# A nanobody against a TraR/DksA family regulator

The target is a TraR/DksA family transcriptional regulator from Rhodothalassium salexigens. Its site combines helical surface with loops bearing acidic and hydrophobic side chains.

Target sequence: MSRKLDLARFEELLMRMKSEIEADHTASAESRETVELDQSRVGRLSRMDALAAQAMSSAVAERRRTALRRIEAALARIDEGEFGYCLHCGDPIDVRRLDLDPATPLCVTCSRDHDGSSR

Starting nanobody: QVQLQESGGGLVQAGGSLRLSCAASGNISSLNVMGWYRQAPGKEREFVAGIARNGRTNYADSVKGRFTISRDNAKNTVYLQMNSLKPEDTAVYYCAVKVLDLGGDLVETTYWGQGTQVTVSS

Residues are numbered sequentially along each chain, without an antibody scheme. Every structure and binding effect here comes from computation, not experiment. Each trial mutates the baseline, the best nanobody so far.

## CDR3 and the neighbouring loops

With serine 30 to arginine and leucine 102 to arginine, predicted affinity improves over the starting design. Both arginines only graze the target near His114 and Ser117, and position 102 loses its backbone hydrogen bond to His114. New hydrogen bonds from binder Asn32 to target His88, and binder Asn54 to the target's Cys89 backbone, may contribute. The pair enters the baseline.

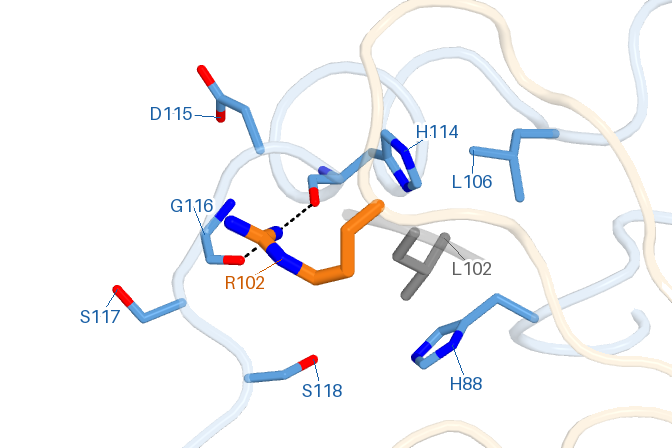
Leucine 102 to arginine near target His114, Ser117 and Ser118, with the old side chain gray, the new one orange and target residues blue. These views use one predicted model apiece and draw its polar contacts as dashes; the text follows the consensus of the predictions, so the two can differ.

Compared with the baseline, the binder carrying lysine 98 to isoleucine, glycine 103 to asparagine and leucine 106 to threonine shows a large predicted loss of affinity. No reliable complex emerges. Isoleucine cannot reproduce the lysine's salt bridge to target Glu80, and threonine offers less hydrophobic surface to target Pro105 and His114. Either could matter.

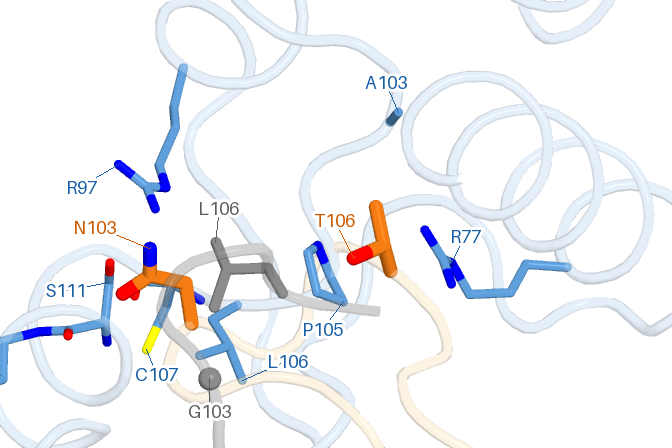
Leucine 106 to threonine and glycine 103 to asparagine, overlaid on the baseline pose near target Pro105 and Leu106.

Leucine 100 to valine is predicted to favor complex formation. Valine keeps the packing against target Leu87, Pro105 and Leu106, while binder positions 100, 103 and 106 lose contacts with target His114. The shorter side chain may fit this hydrophobic patch more comfortably. Val100 joins the baseline, where Arg30 and Arg102 now form salt bridges with target Asp115.

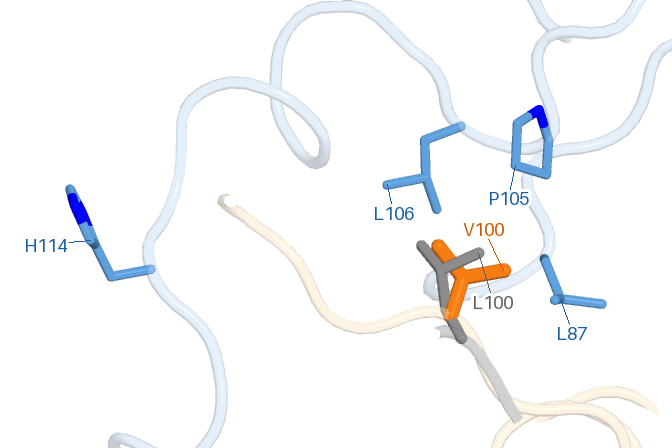
Leucine 100 to valine beside target Leu87, Pro105, Leu106 and His114.

Following aspartate 101 to asparagine and glutamate 108 to tyrosine, the target is expected to be bound less well. Asn101 removes a like charge near target Asp115 and gains a backbone hydrogen bond to target His114. Tyr108 still packs against target Ala73 and Leu87 but forfeits the salt bridge to Arg77, possibly part of the cost. The baseline stands.

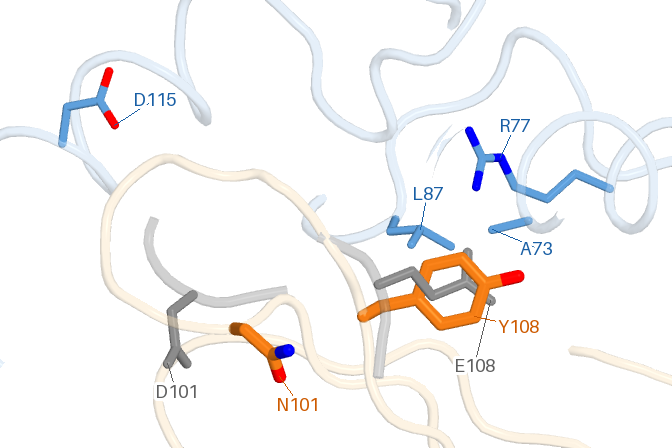
Glutamate 108 to tyrosine and aspartate 101 to asparagine, with target Ala73, Arg77, Leu87 and Asp115.

If asparagine 54 to threonine, glycine 103 to valine and glutamate 108 to methionine are introduced, modelled binding is essentially unchanged. Thr54 gives up hydrogen bonds to the target's Cys89 and Gly90 backbone, and Met108 loses the bridge to target Arg77. New packing of Val103 against target Leu106, Ser111 and His114 may compensate. None is kept.

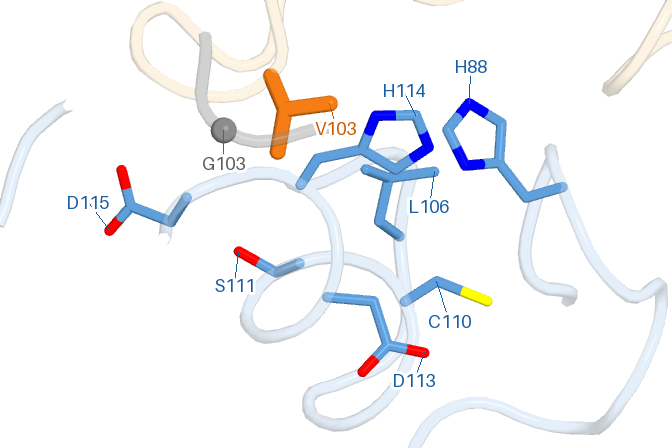
Glycine 103 to valine beside target Leu106, Ser111 and His114.

## The polar contacts around target Glu80 to Gly90

With arginine 56 to serine, the binder is predicted to engage the target far less readily. The model finds no dependable pose. Arginine pairs with target Glu82, lies against Tyr85 and hydrogen bonds to the Gly90 backbone, a span that serine is probably too short to cover. This isolated mutation shows that the baseline depends on Arg56, which stays.

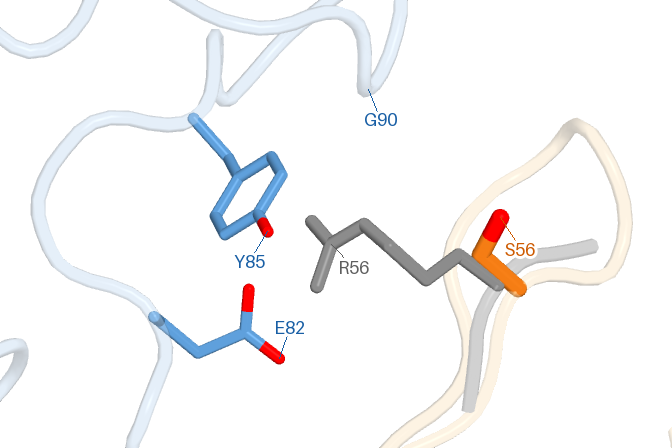
Arginine 56 to serine, overlaid on the baseline pose with target Glu82, Tyr85 and Gly90.

For lysine 98 to phenylalanine with arginine 102 to lysine, computed affinity falls sharply. The binding arrangement becomes uncertain. Lys102 retains a positive charge for target Asp113 and Asp115, whereas Phe98 has none to offer target Glu80. Position 98 is thus the likelier cause, and both mutations are dropped.

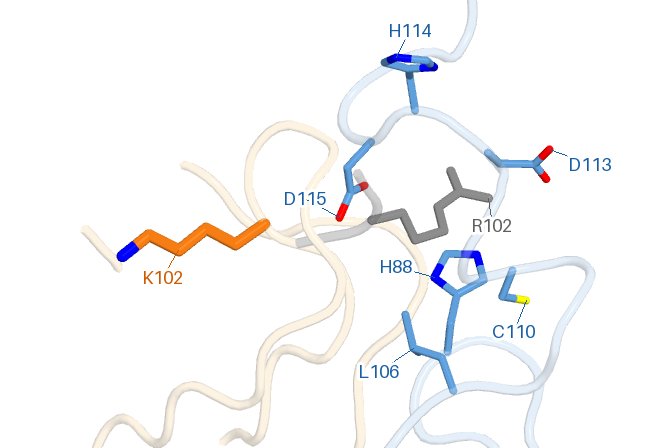
Arginine 102 to lysine, overlaid on the baseline pose near target His88, Asp113 and Asp115.

Relative to the baseline, the binder carrying arginine 30 to proline and asparagine 54 to serine shows little change in predicted affinity. Neither new residue keeps a steady contact. The lost salt bridge to target Asp115 and hydrogen bonds to the target's Cys89 and Gly90 backbone therefore appear dispensable. The baseline is retained.

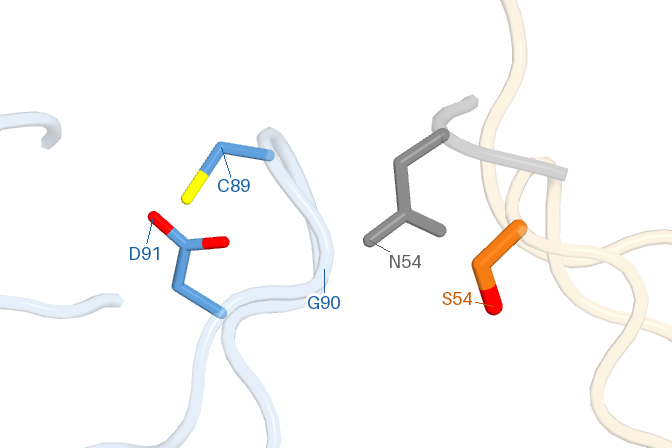
Asparagine 54 to serine near target Cys89, Gly90 and Asp91.

## The hydrophobic patch and its surroundings

Valine 100 to alanine with arginine 102 to leucine likely leaves predicted complex formation unaffected. Ala100 packs only against target Leu106, and Leu102 abandons the arginine's network with target His88, Cys110, Asp113 and Asp115. The contacts do not explain this tolerance, although exposed salt bridges often gain little over hydration. Neither mutation is adopted.

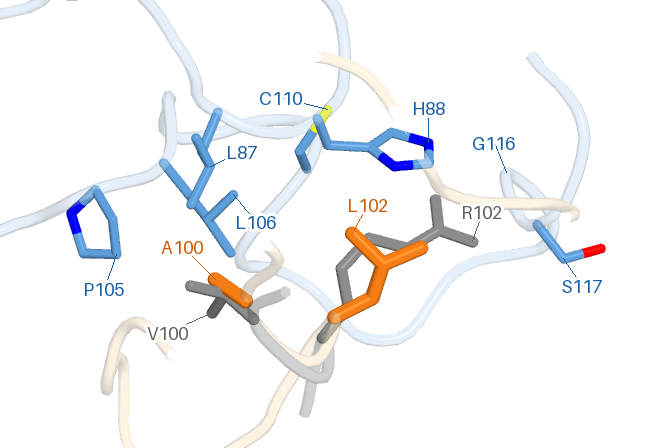
Arginine 102 to leucine and valine 100 to alanine, with target Leu87, His88, Pro105 and Leu106.

Following valine 33 to glycine, leucine 106 to isoleucine and threonine 109 to isoleucine, modelled binding weakens. Ile106 preserves the leucine's contacts and adds target Ser111, while Ile109 makes no lasting contact. Gly33 loses most of the packing against target Leu87, and binder Val100 leaves target Pro105. Thinner hydrophobic cover may be responsible, and the set is discarded.

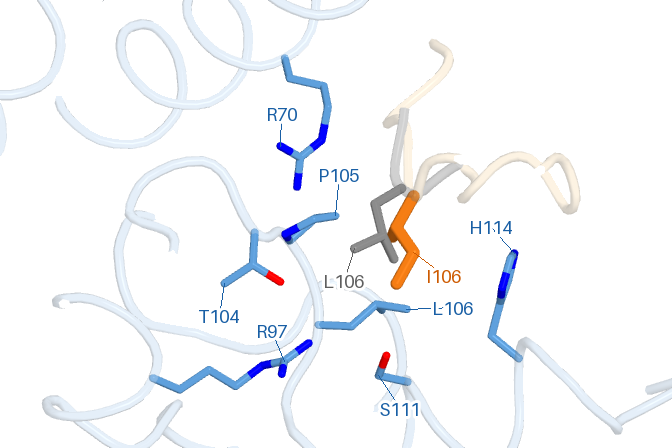
Leucine 106 to isoleucine among target Arg70, Pro105, Leu106 and Ser111.

If arginine 56 to tryptophan and valine 100 to tyrosine are introduced, the target is expected to find the binder a much looser partner. No credible pose results. Tryptophan lacks the arginine's charge near target Glu82, and tyrosine may crowd the patch at target Leu87, Pro105 and Leu106. The baseline is unchanged.

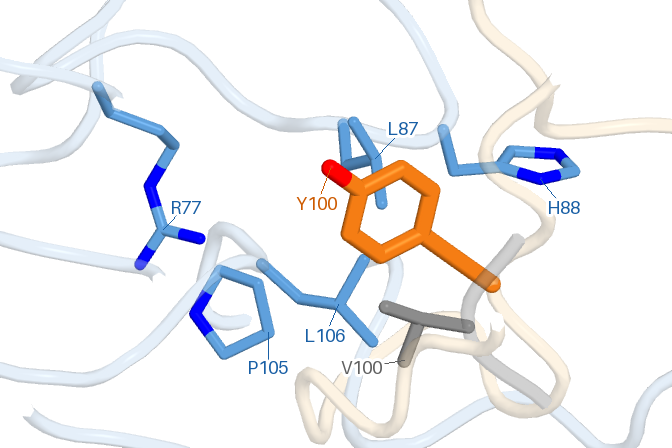
Valine 100 to tyrosine, overlaid on the baseline pose beside target Leu87, Pro105 and Leu106.

With arginine 56 to tyrosine, valine 99 to proline and leucine 106 to isoleucine, the binder engages the target far less readily in the prediction. Its placement is unresolved. Losing Arg56 could suffice, though proline may also distort CDR3 near target Leu87. Ile106 has already appeared in an intact complex and is less suspect. None is retained.

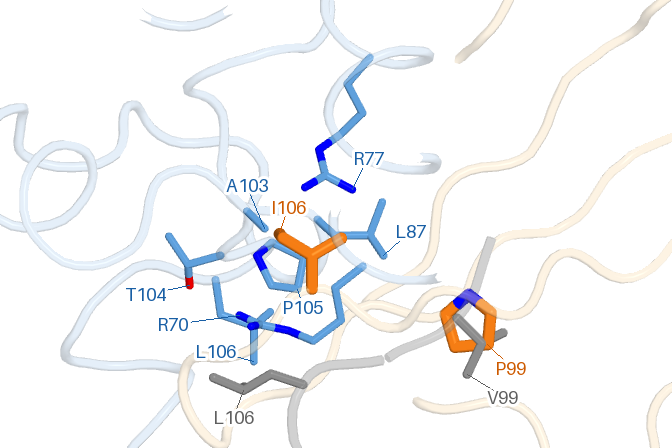
Leucine 106 to isoleucine and valine 99 to proline, overlaid on the baseline pose near target Arg70, Leu87 and Pro105.

## Side chains facing target Leu87 and His88

For arginine 53 to glutamine, predicted affinity holds about level. The hydrogen bond to the target's His88 backbone fades to a glancing contact, suggesting that it contributes little. The baseline keeps arginine.

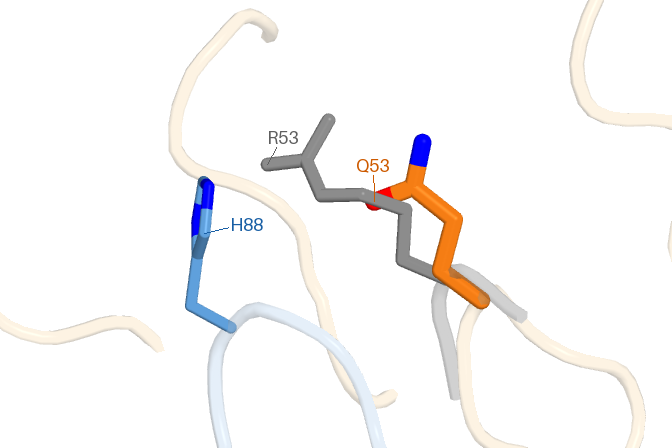
Arginine 53 to glutamine beside target His88.

Against the baseline, the binder carrying arginine 53 to lysine, valine 99 to phenylalanine and valine 100 to histidine shows a computed loss of affinity. Lys53 disengages from the target, and Phe99, like valine, only brushes target Leu87. His100 loses target Pro105 and puts a polar ring into a hydrophobic patch, a plausible penalty. The mutations are set aside.

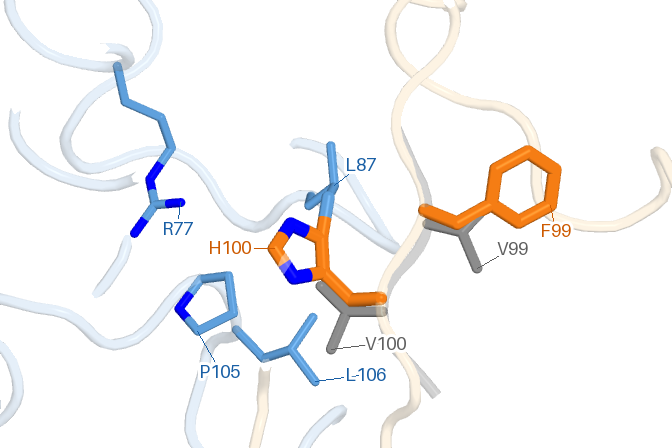
Valine 100 to histidine and valine 99 to phenylalanine, with target Leu87, Pro105 and Leu106.

Lysine 98 to tyrosine with arginine 102 to histidine is predicted to strongly disfavor complex formation. No convincing complex is found. Since an earlier variant tolerates leucine at binder position 102, suspicion falls again on losing the lysine's salt bridge to target Glu80. The baseline stands.

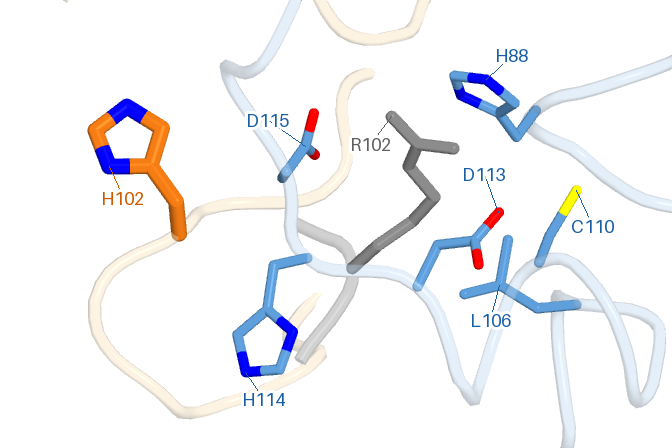
Arginine 102 to histidine, overlaid on the baseline pose near target His88, Asp113 and Asp115.

Following valine 33 to arginine, alanine 52 to isoleucine and glutamate 108 to glutamine, the target is expected to be bound better. Arg33 keeps packing against target Leu87 and adds salt bridges to Glu80 and Glu82. Ile52 settles against target Gly90, and Gln108 replaces the salt bridge to target Arg77 with a hydrogen bond. Target Glu82 also exchanges binder Arg56 for Lys98 as a partner. Better charge pairing may explain the gain, but no mutation is isolated. All are carried forward.

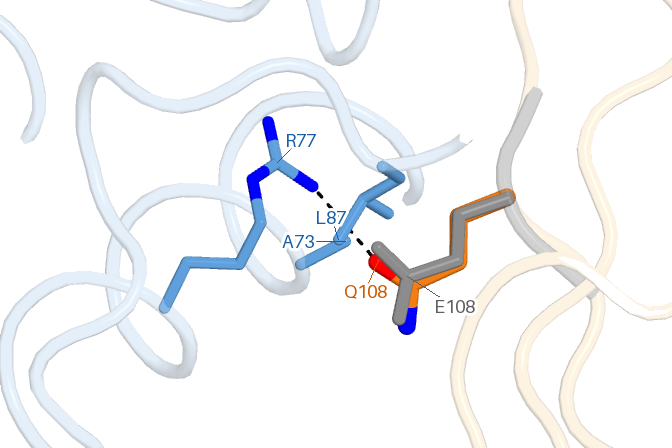
Glutamate 108 to glutamine beside target Ala73, Arg77 and Leu87.

## The assembled interface

The best design carries Arg30, Arg33, Ile52, Val100, Arg102 and Gln108. It has a confidently modelled interface and far better predicted binding than the starting nanobody.

Final sequence: QVQLQESGGGLVQAGGSLRLSCAASGNISRLNRMGWYRQAPGKEREFVAGIIRNGRTNYADSVKGRFTISRDNAKNTVYLQMNSLKPEDTAVYYCAVKVVDRGGDLVQTTYWGQGTQVTVSS

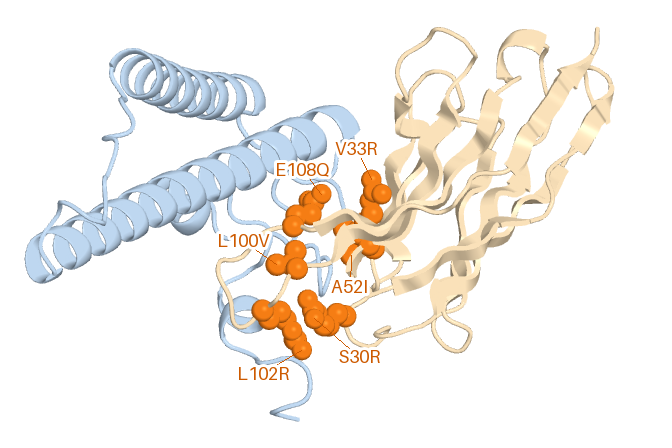
The final complex, with the target pale blue, the binder pale orange and side chains that differ from the start as orange spheres.

The predictions favor positive charge facing target Glu80 and Glu82, supplied by binder Lys98 and Arg33, with framework Tyr37 hydrogen bonding to Glu80. They also favor Arg56, whose role may extend beyond charge pairing, since its final contact is packing against target Tyr85. Every variant lacking Lys98 or Arg56 fares far worse, although only position 56 is tested alone.

The target's Leu87, Pro105 and Leu106 patch appears to prefer a compact hydrophobic side chain at binder position 100, flanked by aliphatic packing from position 106. At binder position 108, the favored design uses glutamine to cover target Ala73 and Leu87 while hydrogen bonding to Arg77. Binder positions 30, 53, 54 and 102 look more permissive.

The predictions argue against replacing binder Lys98 or Arg56 and, more tentatively, against rings at position 100, tyrosine at 108 and glycine at 33.